# Shaping a nanobody against a lipocalin-like domain-containing protein

Our target is a lipocalin-like domain-containing protein: MKRALLILLTISTIIYASCKKNIDGPGEIYGKWRLTETLNDPGDGSGRYEKVKGPAKYLTLDKAGRFEGDAVPELQTFKVLDSIRLEVTLTTLSKPITYYYKVTATTLVLNPPCFEGCGLKFVRQ

Our starting binder is this nanobody: QLQLVESGGGLVQAGGSMRLSCAASGFTDDTPVGWHRQAPGKQRELVAKIYAEYTELDDSVKGRFTISRDNTKNTVYLQMNSLKVEDTAVYYCAAIEYVDGDREPYWGQGTQVTVSS

In silico complex, binder last:
Amino acid sequence: MKRALLILLTISTIIYASCKKNIDGPGEIYGKWRLTETLNDPGDGSGRYEKVKGPAKYLTLDKAGRFEGDAVPELQTFKVLDSIRLEVTLTTLSKPITYYYKVTATTLVLNPPCFEGCGLKFVRQ
Amino acid sequence: QLQLVESGGGLVQAGGSMRLSCAASGFTDDTPVGWHRQAPGKQRELVAKIYAEYTELDDSVKGRFTISRDNTKNTVYLQMNSLKVEDTAVYYCAAIEYVDGDREPYWGQGTQVTVSS
């Protein structure tokens, strides 16, 4: 009975702490994001954002500089360089590269440095 | 505003080689750059691209063309070997710059490559 009460108390504390983190993260980029649109460009600069289909996919950026989630599974870590640039590591590359980003209260746009088809739009969760 | 300076085009004999250059003071190691070409009466096509350590060539030029970057000169090169008459086109350099987080493509004016038989 005392162990069951302690388990319930700890579960409630974890849920409460998670809600507080999601409300006010220390920076605008940190938190959980849902992928909503991708830029599709056939390589001639004519690309446009299109809504994603299928099950919801998420990207989480934490204060320790880690990526988590299934929206862009190759993303490992990030470092905020300035107001528009991230240094990121990928499972698919041997060296860090620069992603560009734009963040508002509700939206995140990530642009990998590819010539075509690499824009990702997210909404904050 | 990123301004691209293309050079290196001209007349070359079939089987010959030519190197095109694309320079801009705003290039970084991560700046995405693509080489496109447009033959008379045809659509512009991407033939090579580079960003960071990644490069890719169109199948029509694989094994004959290479793309490279010299960061000390802020320049991207297209090395064209074993040139064929069908490689005759205006070649355009294009680069991507991000302004306030928005993707902005910039194009060069183009340089003519003419391959004579």

The site we will look at combines the target's strand residues I97, T98, Y100 and N111 with loop residues I84, T92 to P96, and P112 to G117. Numbering runs sequentially along each chain, without an antibody scheme. All structures and binding effects here are computed, not measured. Each round makes a replacement in the parent, our best design so far.

## Round 1: G34L

We begin in CDR1 with G34L, which underperforms the starting design in silico. Neither version can be placed reliably on the target, so contacts cannot tell us why. We keep the glycine.

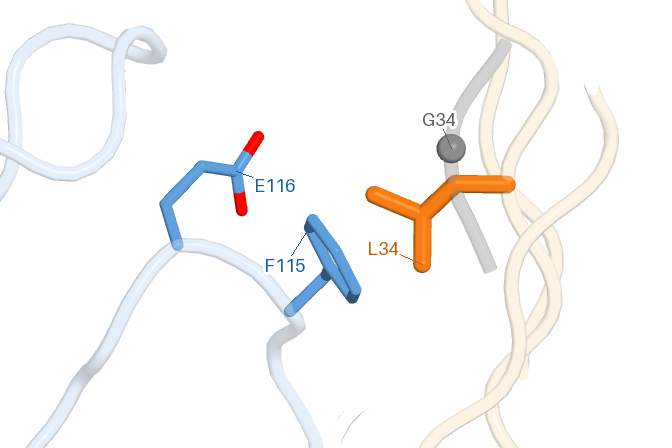
G34L near target F115 and E116, with the old side chain gray, the new one orange and target residues blue. Here and below, any dashes link polar atoms that lie close in one sampled model; the text counts only contacts that most of the models share.

## Round 2: D102S

D102S, in CDR3, makes no real difference in silico. With or without this negative charge, the binding arrangement is uncertain, and the parent stays.

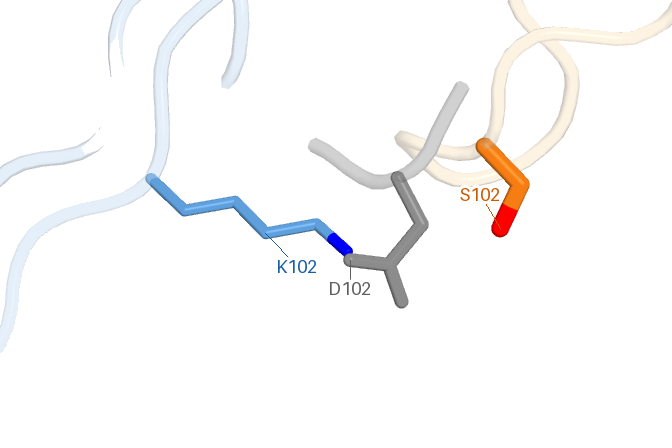
D102S, shown with target K102.

## Round 3: P105K

With P105K, also in CDR3, the design far outperforms its parent in silico. A credible complex now emerges, with the lysine lying against target F115. Its long hydrocarbon stem may suit the aromatic ring, or removing proline may free the backbone. We carry P105K forward.

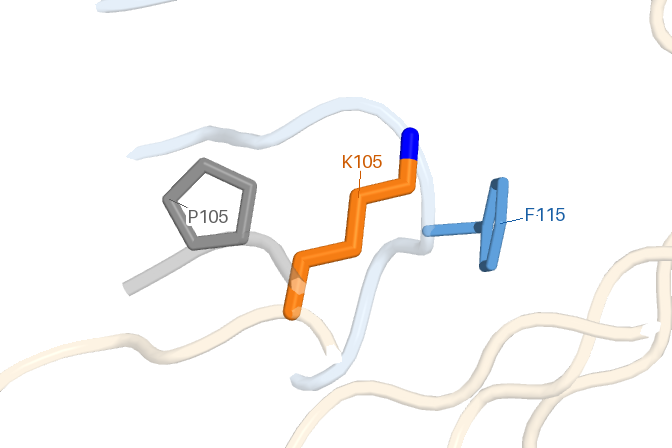
P105K, shown with target F115.

## Round 4: K49Q

Moving to CDR2, K49Q underperforms by a wide margin in silico. The lysine rests against target F115 and E116 and forms a salt bridge with the latter. Glutamine keeps only the F115 contact, and binder D30 also lets go of target I97. The charge pair probably helps anchor the complex, so K49 stays.

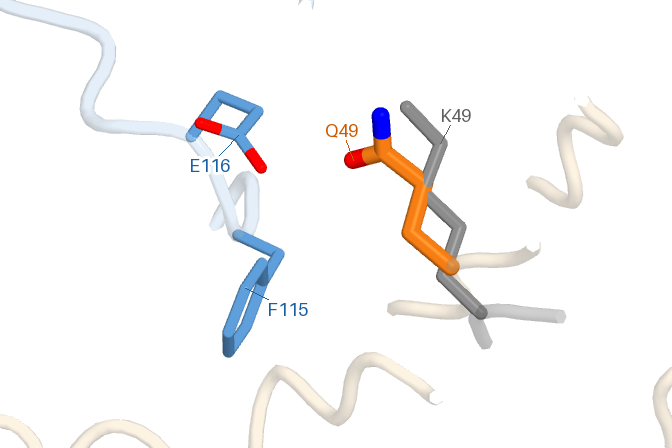
K49Q beside target F115 and E116.

## Round 5: L57Y

L57Y comes out level with the parent in silico. Neither side chain at this CDR2 position touches the target consistently, which may be why the extra bulk is tolerated. We leave the leucine.

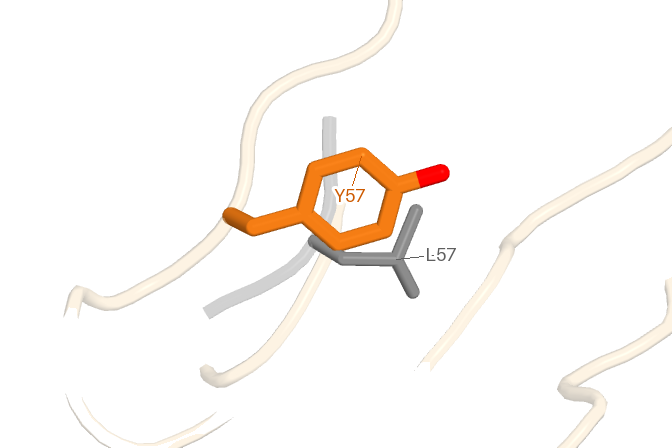
L57Y, with no target residue near enough to draw.

## Round 6: E53D

Shortening a CDR2 side chain, E53D underperforms in silico. Glutamate sits against target L93 and S94, hydrogen bonding to S94 and to the backbone of S94 and K95. Aspartate keeps a bond to S94 and gains packing and a salt bridge with K95, but loses the backbone bonds. Reach seems to matter more than the new charge pair, and we retain E53.

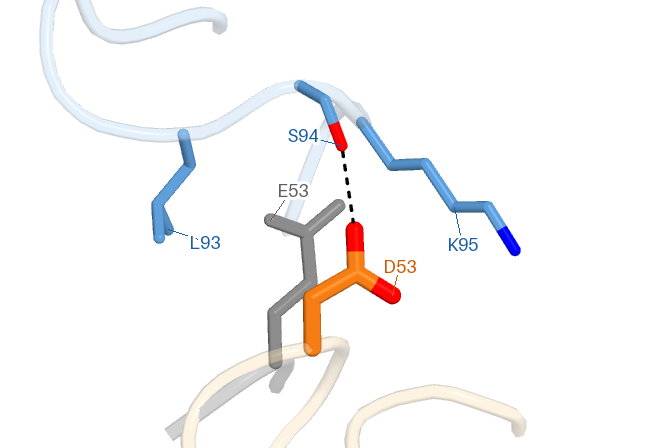
E53D with target L93, S94 and K95.

## Round 7: D30F

Back in CDR1, the parent outperforms D30F in silico. Aspartate touches target I97 and T98, with hydrogen bonds to the side chain and backbone of T98. Phenylalanine merely leans on T98, and binder E53 loses its packing against target S94. The ring apparently cannot make up for those polar bonds, so D30 remains.

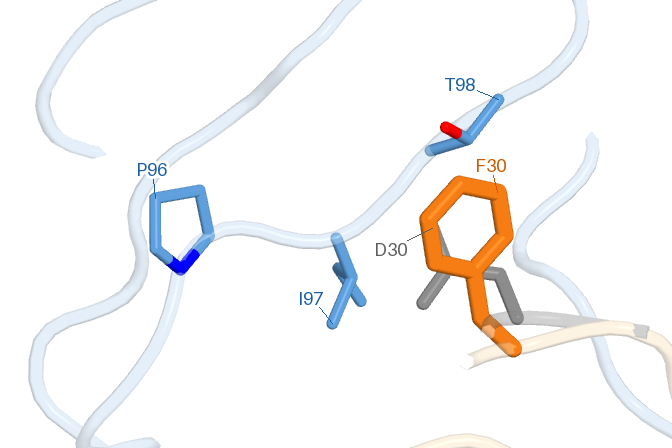
D30F alongside target P96, I97 and T98.

## Round 8: R103D

R103D reverses a charge in CDR3 and underperforms heavily in silico. Arginine hydrogen bonds to the backbone of target F115 and lies against G117. With aspartate, no dependable complex is predicted. A short acid likely cannot replace a long hydrogen bond donor here, and we set it aside.

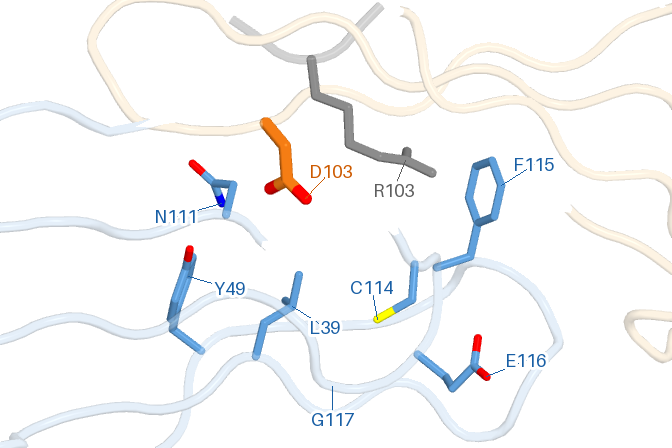
R103D among target residues including C114, F115, E116 and G117.

## Round 9: R103K

R103K preserves the charge, and it too greatly underperforms in silico. The binder again has no reliable placement, where arginine engages target F115 and G117. Positive charge alone thus seems insufficient; arginine's flat guanidinium group may supply the required bonding geometry. The parent stands.

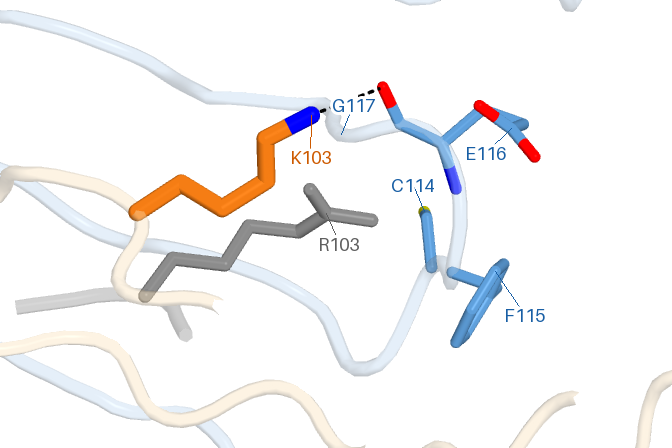
R103K with target C114, F115, E116 and G117.

## Round 10: Y98F

In silico, Y98F roughly matches the parent. This CDR3 ring meets target Y100 with or without its hydroxyl, and phenylalanine also touches target N111. The hydroxyl looks dispensable, but with nothing gained overall we keep tyrosine.

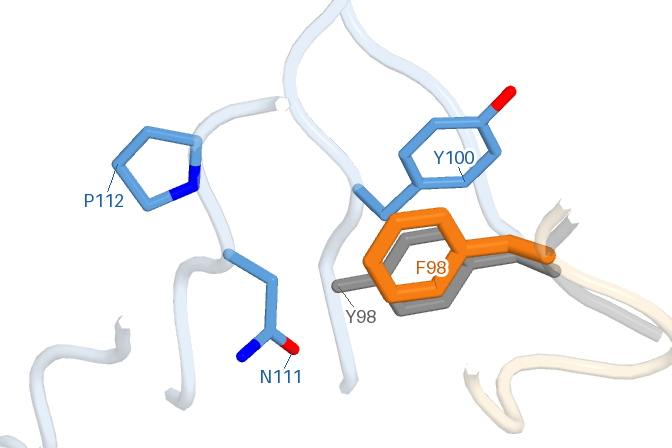
Y98F near target Y100, N111 and P112.

## Round 11: P32I

P32I, in CDR1, neither outperforms nor underperforms in silico. Both residues cover target P113, C114 and F115, suggesting that either nonpolar shape fits.

Around them, contacts shift. Binder D30 trades its I97 packing and T98 backbone bond for a salt bridge with target R85, while binder Y51 takes up those lost contacts. Binder K49 stops packing against target E116. These changes may cancel out, and proline stays.

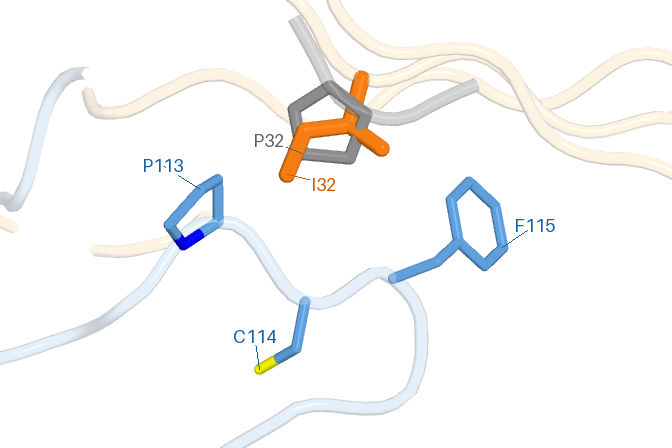
P32I beside target P113, C114 and F115.

## Round 12: V33E

One position along, V33E underperforms in silico. Valine and glutamate each only graze target F115, so direct contacts explain little. Binder E53 does lose its packing with target L93 and S94, hinting at an indirect disturbance. We keep valine.

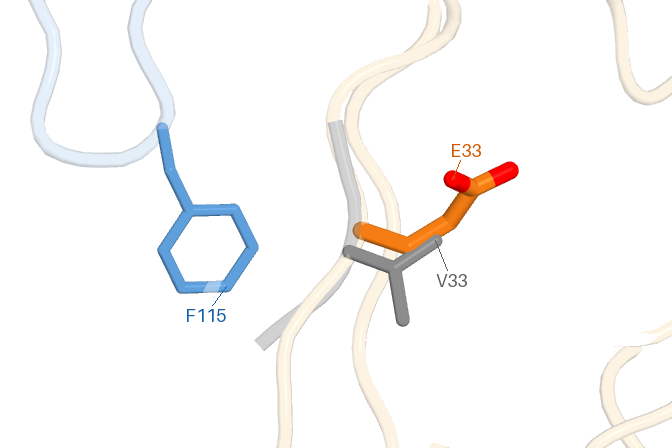
V33E, shown with target F115.

## Round 13: R103H

Returning to CDR3, R103H underperforms in silico, though less severely than aspartate or lysine. Histidine touches target G117 and L39 but lacks the bond to the F115 backbone. Elsewhere, binder Y98 gains bonds to the backbone of target P112 and C114, binder D100 meets target K102, and binder A52 leaves target I97. None of these replacements reproduces arginine's backbone bond, a plausible reason it is preferred. R103 remains.

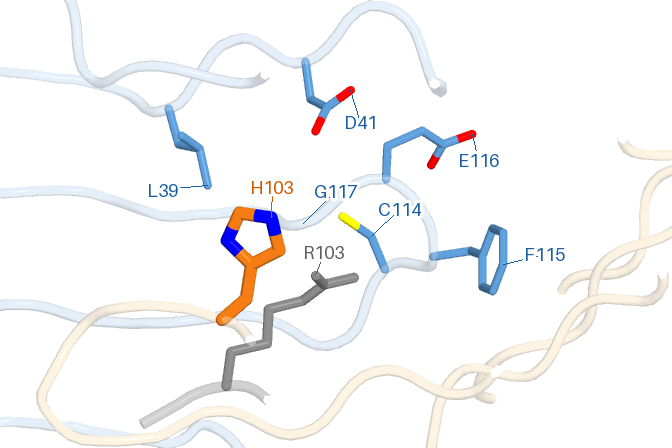
R103H among target residues including L39, F115 and G117.

## Round 14: Y51V

Y51V, in CDR2, outperforms the parent in silico. Tyrosine contacts target P113 and C114, whereas valine touches only P113, and binder E53 loses its contact with target L93. These losses do not explain the gain, although a compact side chain may fit more comfortably beside the target's proline. Y51V/P105K becomes the parent.

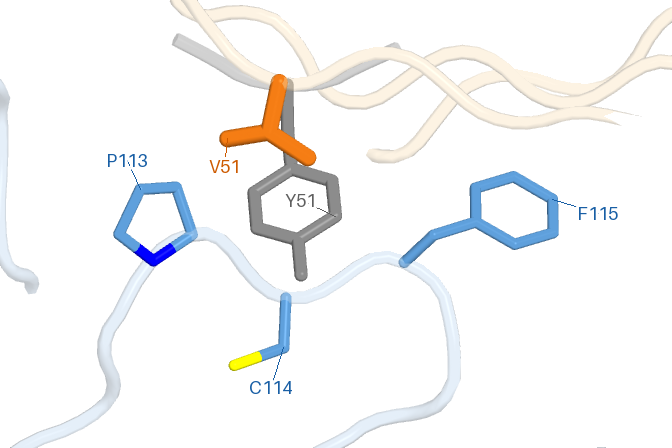
Y51V with target P113, C114 and F115.

## Round 15: D29Y

In CDR1, D29Y outperforms the parent by a large margin in silico. Aspartate has no lasting contact with the target, but tyrosine settles against target K95 and I97. Its ring plausibly suits the nonpolar surface of a lysine stem and an isoleucine.

Binder A52 and E53 also pick up target L93, and binder R103 adds a bond to the backbone of target C114. In exchange, binder D30 loses its bond to the T98 side chain, binder Y98 its contact with N111, and binder D102 its salt bridge with target K102. We keep D29Y.

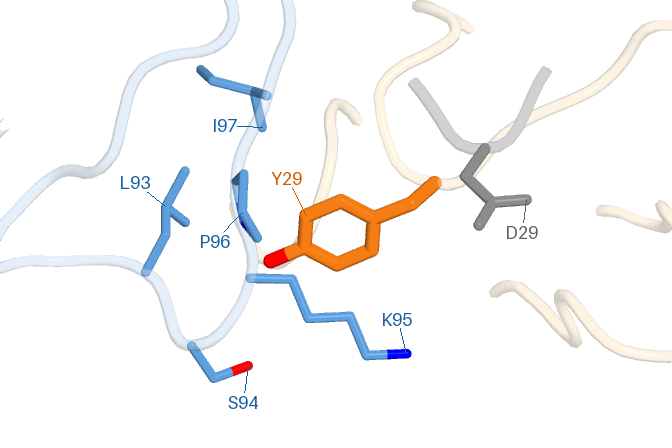
D29Y beside target L93, S94, K95, P96 and I97.

## What this target wants from a binder

Our best design is D29Y/Y51V/P105K, which has a confidently predicted interface and far outperforms the start in silico: QLQLVESGGGLVQAGGSMRLSCAASGFTYDTPVGWHRQAPGKQRELVAKIVAEYTELDDSVKGRFTISRDNTKNTVYLQMNSLKVEDTAVYYCAAIEYVDGDREKYWGQGTQVTVSS

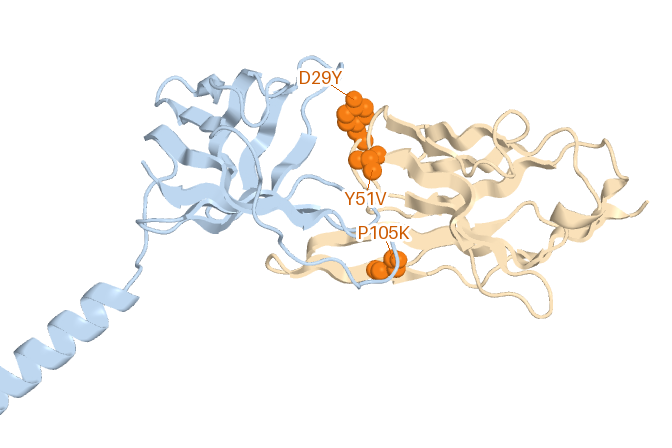
The whole final complex, with the target pale blue, the binder pale orange and side chains that differ from the start as orange spheres.

The predictions favor a binder that surrounds target F115 with nonpolar surface, supplied here by P32, H36, L46, A94, I96 and probably the stems of K49 and K105. Along the same target loop, they favor lysine at binder position 49 to pair with E116, arginine at 103 to bond with the backbone, and compact valine at 51 against P113.

Across the rest of the site, they favor tyrosine at binder position 29 against target K95 and I97, aspartate at 30 to bond with T98, and glutamate at 53 to reach S94. Either tyrosine or phenylalanine at binder position 98 serves against target Y100.

What should we avoid in the binder? The predictions argue against neutralizing K49, shortening E53, exchanging D30 for a nonpolar ring, or replacing R103, even with lysine. For less clear reasons, they also disfavor glutamate at 33 and leucine at 34.